Shaping a nanobody against ribosomal protein uS9

The surface this nanobody covers on its target, the eukaryotic small ribosomal subunit protein uS9, is mostly helical and largely hydrophobic. One stretch offers a tyrosine and three consecutive leucines, and another offers an isoleucine, a glutamine and a second tyrosine. Every structure and outcome here is predicted by computation; none is measured.

Target sequence: MQQKRREPVQAVQVFGRKKTATAVAYCKRGNGLLKVNGRPLEQIEPKVLQYKLQEPLLLLGKEKFAGVDIRVRVSGGGHVAQIYAIRQAISKALVAFYQKYVDEASKKEIKDILVQYDRTLLVGDPRRCEPKKFGGPGARARYQKSYR

Starting nanobody: QVQLVESGGGLVQAGGSLRLACIASGRTSGILIMAWFRQAPGKEREFVAAIFSSSGATYYGESVKGRFTISRDNAKNTVYLQMNRLKPEDTAVYFCAAVRRPERPMIYADAYDFWGQGTQVTVSS

The predicted pose of the binder on its target:
């Protein structure tokens, strides 16, 4: 009988969002791997925003990430929005992993450092996109180029 | 009330090395980031390197990455910039900067509340 393994894999999945960009982070117990859409974090463009992308790592240090592997898939939005979504997803993933699999004190330490620096690393506005209305009066509304 | 004092600047030949130090004094508790910026004549201040007190992690400007190393001695409230393989284009006044809670990105000078008076580094051909 191949019984279902009870969770030999400690993992969480979280979302980061900015405008229409969505980043899904899968964080599991591991050895410090961090990839976005299959590529190392350092290869994500534009390079001028690499500092922004690396903020969670800079604030918390490699040691806080050394025990996990984080894989992020990002889609939607433009390059700038994607960077913000990715950094939020990474931050949220680590906090969620520590809360679930480590301890509350360590999670609080991580959360406090991130919030002290920039609350948008964790606390965004996850409001969904504007509701769509098929054939509604909003069709004549003042849509900008970002509509449709 | 944070005072930053830089030292270690001077004249050096291309390919040489210098080590800058920045001693922080006064109410230094709560400083999250210490950084080095540089300003060549007629140019705006350029981000060089930063170190985070929360983690000890470092971040470098692209033009110095691999050649410069920022480090911190917490016991002495001192931050160092080891500059190796210096080039003439590294010639500038180097400033130490610090901030507790930046409201702007760390790579921009206006994120920092406290500044030293600067130390001249000149790299000759």
């Amino acid at each position: 009988m191949q019984q279902k393994r009870r969770e030999p894999v400690q993992a969480v999945q979280v979302f980061g969002r900015k405008k229409t960009a969505t980043a899904v982070a899968y964080c599991k117990r591991g050895n410090g791997l961090l990839k976005v859409n299959g590529r190392p974090l350092e290869q994500i463009e534009p390079k001028v925003l690499q500092y922004k992308l690396q903020e969670p790592l800079l604030l918390l240090g490699k040691e806080k990430f050394a025990g996990v592997d984080i894989r992020v898939r990002v889609s939607g939005g433009g390059h700038v929005a994607q960077i913000y979504a990715i950094r939020q997803a990474i931050s949220k993933a680590l906090v969620a992993f520590y809360q679930k699999y480590v301890d509350e004190a360590s999670k609080k330490e991580i959360k406090d450092i991130l919030v002290q620096y920039d609350r948008t690393l964790l606390v965004g506005d996850p409001r969904r996109c504007e509701p769509k209305k098929f054939g509604g009066p909003g069709a004549r509304a003042r849509y900008q180029k970002s509509y449709r | 009330q944070v005072q930053l004092v830089e030292s270690g600047g001077g004249l050096v030949q291309a390919g040489g090395s210098l080590r800058l130090a920045c001693i922080a004094s006064g109410r230094t508790s709560g400083i999250l980031i210490m950084a080095w910026f540089r300003q060549a004549p007629g140019k705006e201040r350029e981000f060089v390197a930063a170190i985070f007190s929360s983690s000890g992690a470092t971040y470098y400007g692209e033009s110095v990455k691999g050649r410069f190393t920022i480090s911190r001695d917490n016991a002495k409230n001192t931050v160092y910039l080891q500059m190796n393989r210096l080039k003439p284009e590294d010639t500038a006044v180097y400033f130490c900067a610090a901030v507790r809670r930046p409201e702007r990105p760390m790579i921009y000078a206006d994120a920092y509340d406290f500044w030293g008076q600067g130390t001249q580094v000149t790299v000759s051909s």

Numbering runs sequentially along each chain and follows no antibody scheme. Of the three binding loops, CDR2 starts out over target Leu58 to Leu60, CDR1 reaches Leu59 and Tyr117, and CDR3 meets Tyr51, Gln116 and Tyr117. Each variant is made from the working design, the best so far, and compared with it.

Binder Tyr59, in CDR2, lies against target Tyr51 and Leu58 and hydrogen-bonds to the Tyr51 backbone. What happens with glutamate in its place?

Result: The variant is strongly disfavored by the calculation, and no reliable binding pose emerges. A charge is probably costly against these nonpolar side chains.

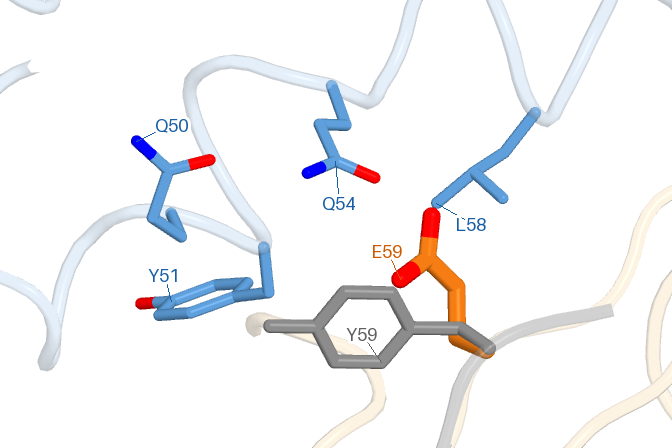
Glutamate (orange) in place of Tyr59 (gray), laid onto the earlier pose, with target Tyr51 and Leu58 in blue. Throughout, dashed lines are the polar contacts of just the one model drawn; the text counts only contacts that most of the models share.

Binder Tyr108, in CDR3, only grazes target Tyr51. How does serine fare in its place?

Result: It is favored, and Ser108 joins the working design. The serine makes no lasting contact with the target, so the contacts do not explain the gain.

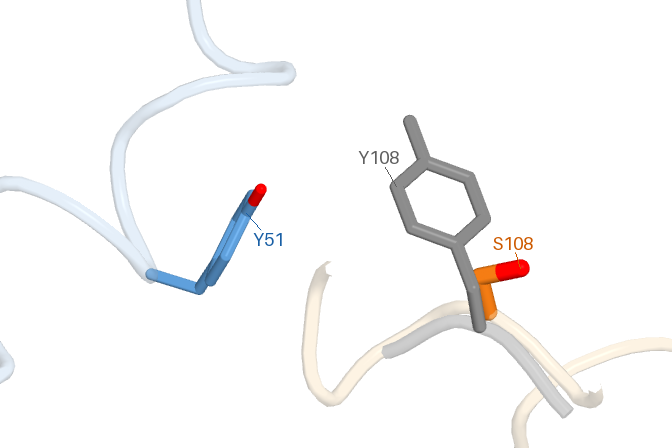
Serine in place of Tyr108, with target Tyr51.

Nearby, binder Met106 rests on target Tyr51. What does aspartate in place of Met106 do?

Result: It is predicted to be very harmful, leaving no dependable pose. A short, charged side chain is likely a poor substitute for flexible, nonpolar methionine against an aromatic ring.

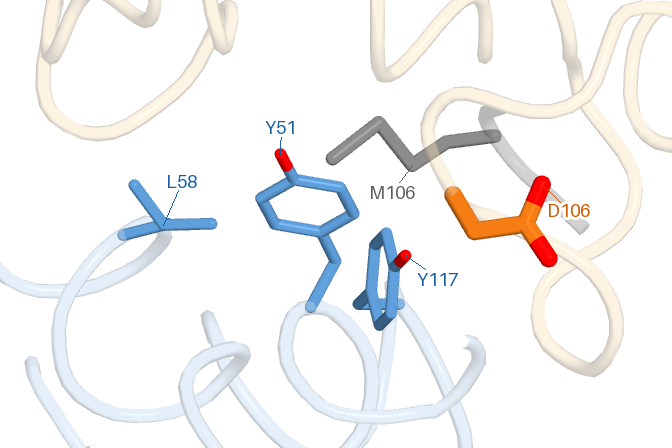
Aspartate in place of Met106, with target Tyr51, Leu58 and Tyr117.

In CDR2, Ser55 hydrogen-bonds to the backbone of target Leu58 and touches Leu60, while binder Ala57 sits against Leu58. What of alanine in place of Ser55 together with valine in place of Ala57?

Result: The pair is far inferior by the score, and the nanobody cannot be placed with confidence. The lost hydroxyl, the added bulk or both could be responsible.

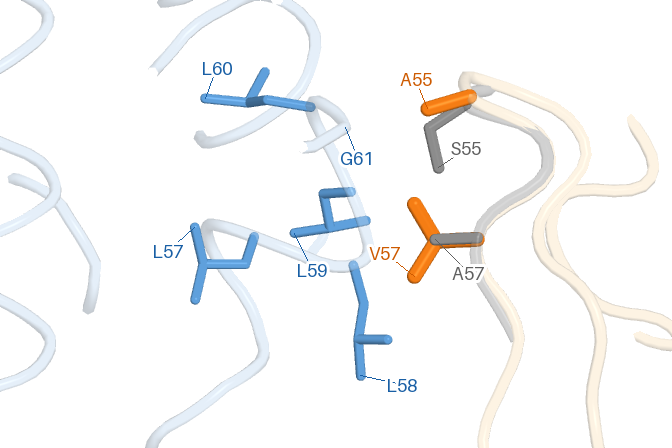
Alanine and valine in place of Ser55 and Ala57, laid onto the earlier pose, with target Leu58 and Leu60.

Suppose only Ser55 changes, at its site beside target Leu58 and Leu60. How does phenylalanine do in its place?

Result: The calculation strongly disfavors it and finds no convincing pose. Even among leucines, this position seems to need a small side chain, a hydrogen bond to the backbone, or both.

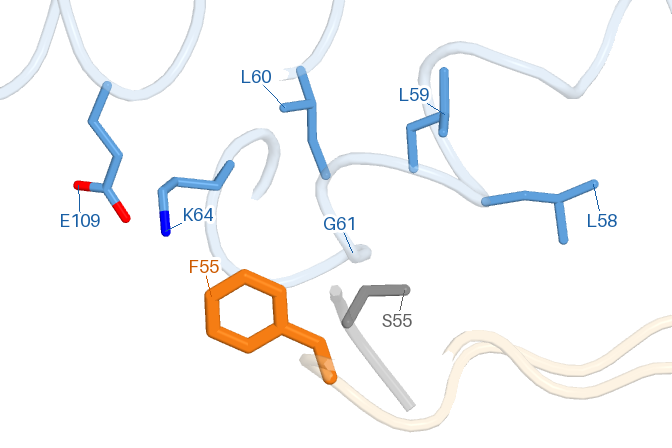
Phenylalanine in place of Ser55, laid onto the earlier pose, with target Leu58, Leu60 and Gly61.

In CDR1, Leu32 nestles against target Leu59 and Tyr117. What follows from tyrosine in place of Leu32?

Result: This variant is inferior by the score. The tyrosine contacts target Gln116 and Tyr117 and hydrogen-bonds to Gln116, but leaves Leu59. The new bond apparently does not repay the lost hydrophobic fit.

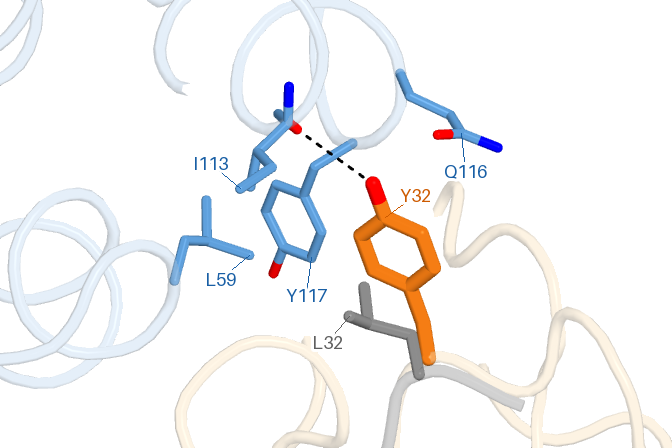
Tyrosine in place of Leu32, with target Leu59, Gln116 and Tyr117.

Binder Pro102, in CDR3, also leans on target Tyr117. What would threonine do in its place?

Result: It is predicted to be harmful. The threonine only brushes target Tyr117 and Asp118, and the pose shifts, bringing binder Gly30, Ile33 and Ser54 into contact with target Gln116, Tyr117 and Ile113, respectively. Proline may supply both a nonpolar face and a useful restraint on the loop.

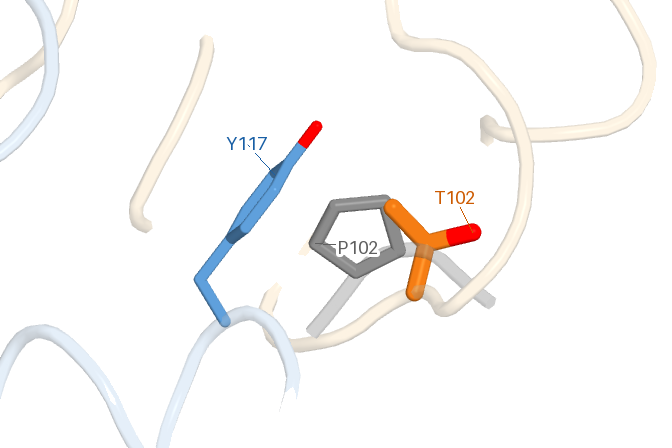
Threonine in place of Pro102, with target Tyr117 and the old binder laid onto the new pose.

Binder Ser54, in CDR2, hydrogen-bonds to the backbone of target Leu59, whereas Glu103, in CDR3, has no stable target contact. What about histidine in place of Ser54 with glycine in place of Glu103?

Result: The calculation favors the pair, and both enter the working design. His54 lies against target Ile113 without the old hydrogen bond, and Gly103 skims Tyr117. In CDR1, the Gly30 backbone gains a hydrogen bond to target Gln116, Leu32 reaches that same glutamine, and Ile33 meets Tyr117. This broader contact may explain the gain, though neither substitution can be credited alone.

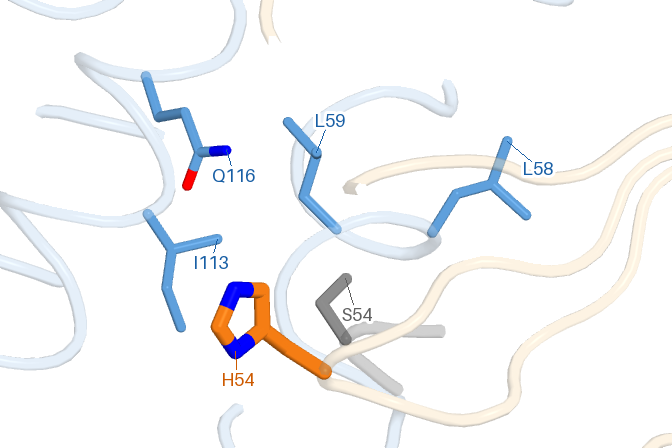
Histidine in place of Ser54, with target Leu59, Ile113 and Gln116.

Binder Ile107, in CDR3, presses on target Tyr51. How does its isomer leucine compare?

Result: Leucine is superior by the score and is carried forward. It touches the same tyrosine, so the difference may lie in how its branching fits the ring.

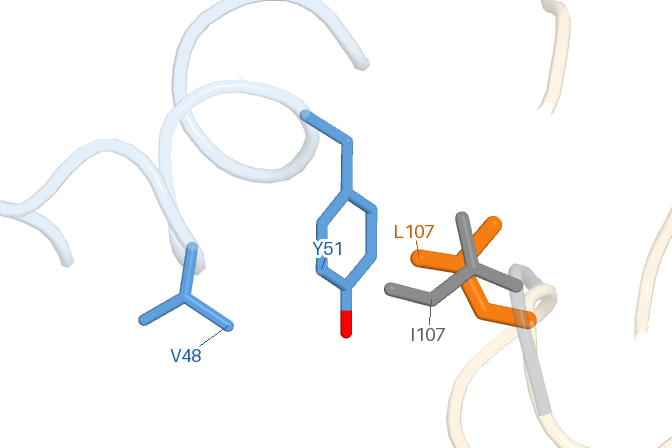
Leucine in place of Ile107, with target Val48 and Tyr51.

Binder Phe52, in CDR2, covers target Leu58 and Leu59. What happens with proline in its place?

Result: The substitution is strongly disfavored, with no trustworthy pose. Proline removes a broad hydrophobic surface and may also distort the start of the loop.

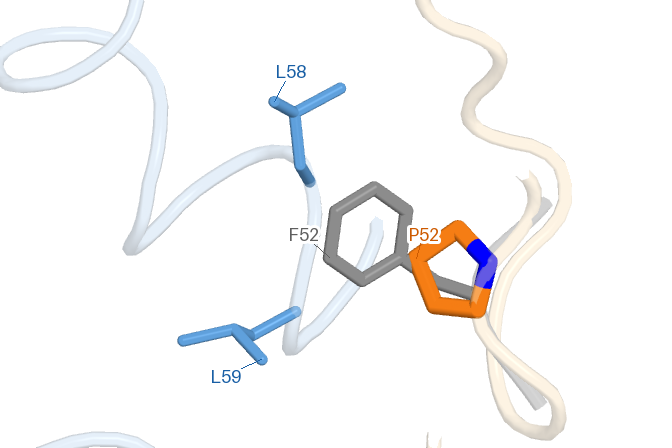
Proline in place of Phe52, laid onto the earlier pose, with target Leu58 and Leu59.

Phe52 shares target Leu58 with binder Tyr59, which also touches Tyr51. What of leucine in place of Phe52 plus glutamine in place of Tyr59?

Result: Together they are predicted to be very harmful, and the pose becomes uncertain. Removing two rings plausibly thins the cover over target Leu58, but their separate effects are unknown.

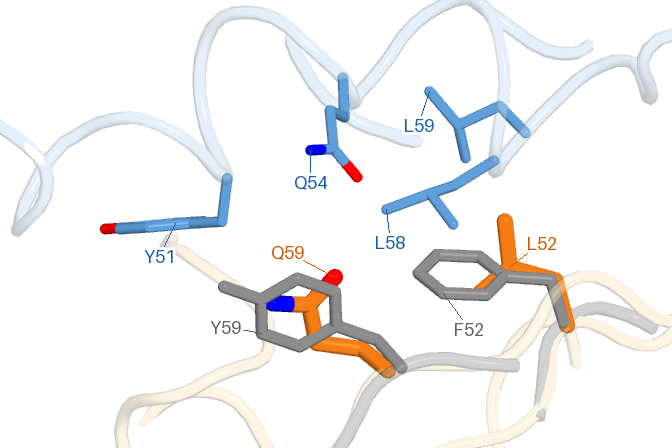
Leucine and glutamine in place of Phe52 and Tyr59, laid onto the earlier pose, with target Tyr51, Leu58 and Leu59.

And what if the only change is leucine in place of Tyr59, over target Tyr51 and Leu58?

Result: It is predicted to be harmless, scoring about the same, and the working design keeps its tyrosine. Leucine maintains both contacts, suggesting that this position needs nonpolar bulk more than a ring or a hydroxyl.

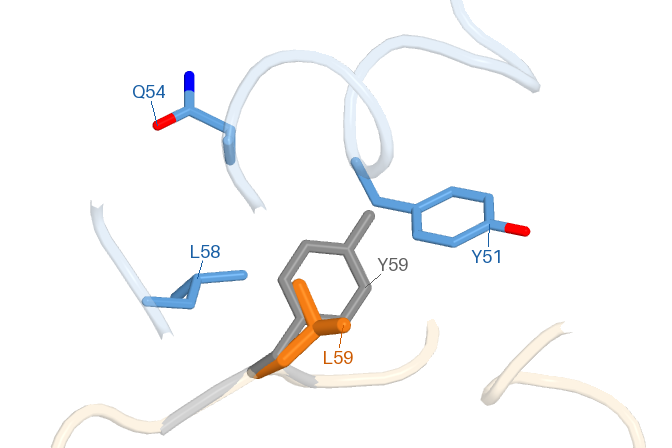
Leucine in place of Tyr59, with target Tyr51, Gln54 and Leu58.

Binder Leu107 lies against target Tyr51. What does arginine bring in its place?

Result: The variant is far inferior by the score and has no reliable pose. Arginine can stack on aromatic rings, but here its charge and length appear unsuitable.

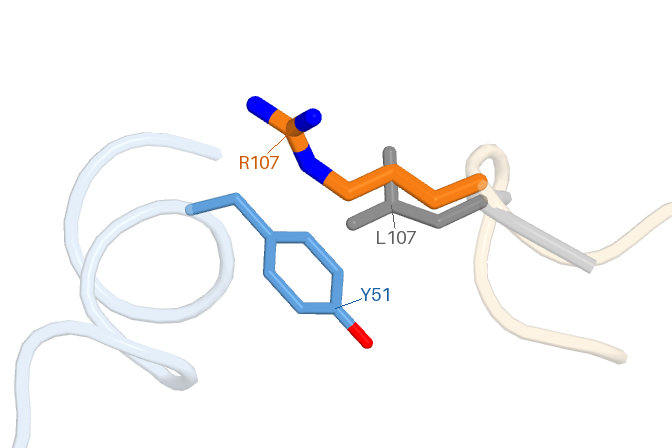
Arginine in place of Leu107, laid onto the earlier pose, with target Tyr51.

Binder Tyr59 contacts target Tyr51 and Leu58, while Pro105, in CDR3, now hardly reaches Tyr51. How does leucine in place of Tyr59 fare alongside asparagine in place of Pro105?

Result: The score is about level, and neither substitution is kept. The leucine holds only target Leu58, Asn105 hydrogen-bonds to Tyr51, and the backbone of binder Arg104 bonds to target Lys52. The polar gains may offset the lost packing.

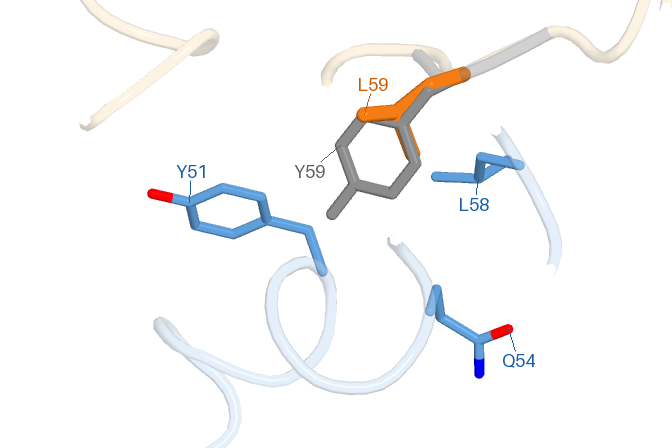
Leucine in place of Tyr59 in the paired variant, with target Tyr51 and Leu58.

Binder Gly30 bonds through its backbone to target Gln116, and Leu107 meets target Tyr51. What comes of valine in place of Gly30 with methionine in place of Leu107?

Result: The calculation strongly disfavors the combination. Both contacts survive and binder Pro105 settles onto Tyr51, but binder Leu32 loses target Leu59 and binder Arg101 loses Gln116. Those losses may matter, and either substitution could cause them.

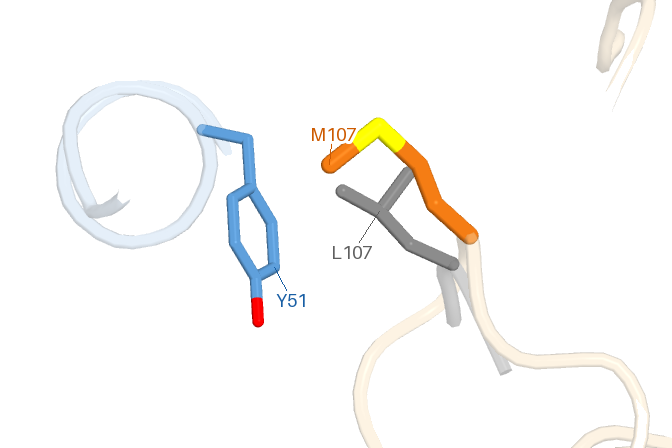
Methionine in place of Leu107, with target Tyr51.

Binder Ser55 bonds to the target Leu58 backbone and touches Leu60, and Pro102 rests on target Tyr117. What about asparagine in place of Ser55 with tryptophan in place of Pro102?

Result: This pair is far inferior by the score, yielding no credible pose. Both side chains grow, so crowding at either site is a possible cause.

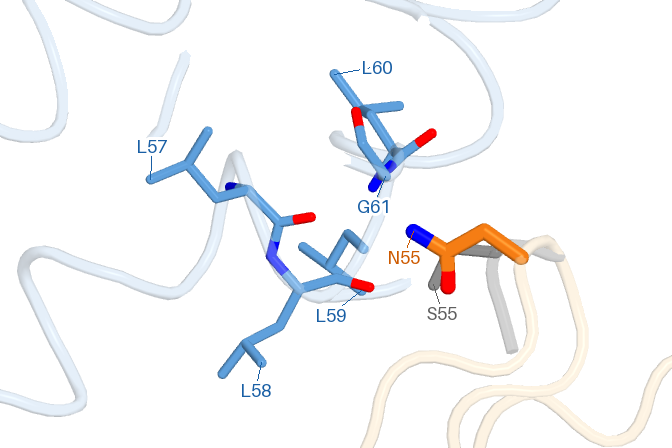
Asparagine in place of Ser55, laid onto the earlier pose, with target Leu58 and Leu60.

Binder His54 sits against target Ile113. What changes with tyrosine in its place?

Result: The calculation has no real preference, and histidine stays. Tyrosine keeps Ile113, adds target Leu60, Lys64 and Glu109, and hydrogen-bonds to the latter two. The extra contacts bring no evident gain, perhaps because these charged groups interact just as well with water.

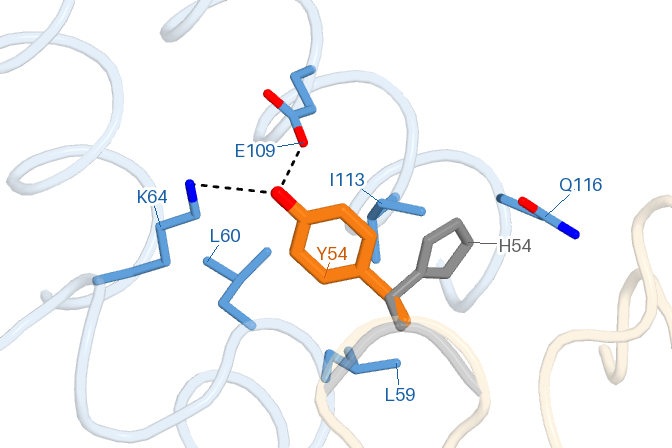
Tyrosine in place of His54, with target Leu60, Lys64, Glu109 and Ile113.

Binder Ala57 touches target Leu58, and Leu107 touches target Tyr51. What follows from phenylalanine in place of Ala57 and tyrosine in place of Leu107?

Result: The pair is predicted to be very harmful. Phe57 spreads over target Leu57, Leu58, Gly61 and Lys62, and Tyr107 retains Tyr51, but binder Tyr59 loses Leu58 and binder Met106 loses Tyr51. One or both new rings may push useful neighbors aside.

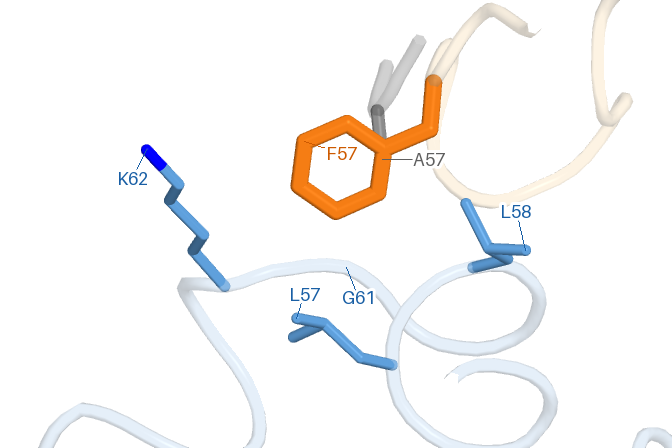
Phenylalanine in place of Ala57, with target Leu57, Leu58, Gly61 and Lys62.

The best design overall carries histidine in place of Ser54, glycine in place of Glu103, leucine in place of Ile107 and serine in place of Tyr108. It is far superior to the start by the score, and its interface is predicted with confidence.

Final nanobody: QVQLVESGGGLVQAGGSLRLACIASGRTSGILIMAWFRQAPGKEREFVAAIFSHSGATYYGESVKGRFTISRDNAKNTVYLQMNRLKPEDTAVYFCAAVRRPGRPMLSADAYDFWGQGTQVTVSS

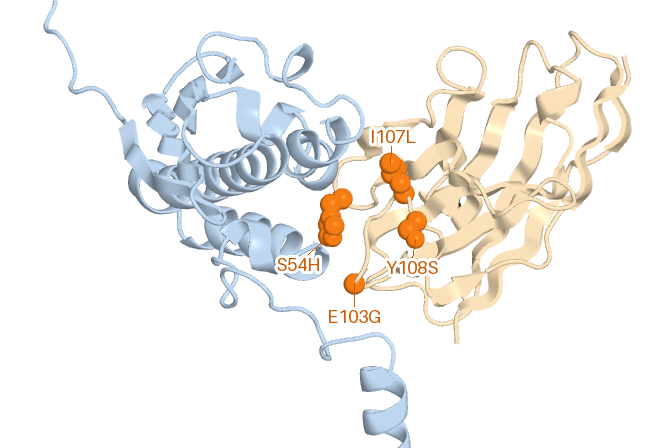
The final complex, with the target pale blue, the binder pale orange and the side chains that differ from the start as orange spheres.

What, then, does this target want from a binder? The predictions favor well-fitted nonpolar cover for its leucines and tyrosines. Binder Phe52 and Ala57 cover target Leu58, joined by tyrosine or leucine at binder position 59. Methionine at 106 and leucine at 107 suit target Tyr51. Binder Leu32 bridges target Leu59 and Tyr117, with Ile33 and Pro102 also against that ring.

Around this core, the predictions favor a small serine at binder position 55, bonded to the target backbone, and the best model has the backbones of binder Gly30 and Arg100 bonded to target Gln116. Histidine and tyrosine serve about equally at binder position 54, with glycine present at 103, and serine is preferred to tyrosine at 108. The predictions argue against charge at binder positions 59, 106 and 107, proline at 52, a large ring at 55, and substitutions that add contacts at the expense of the existing hydrophobic fit.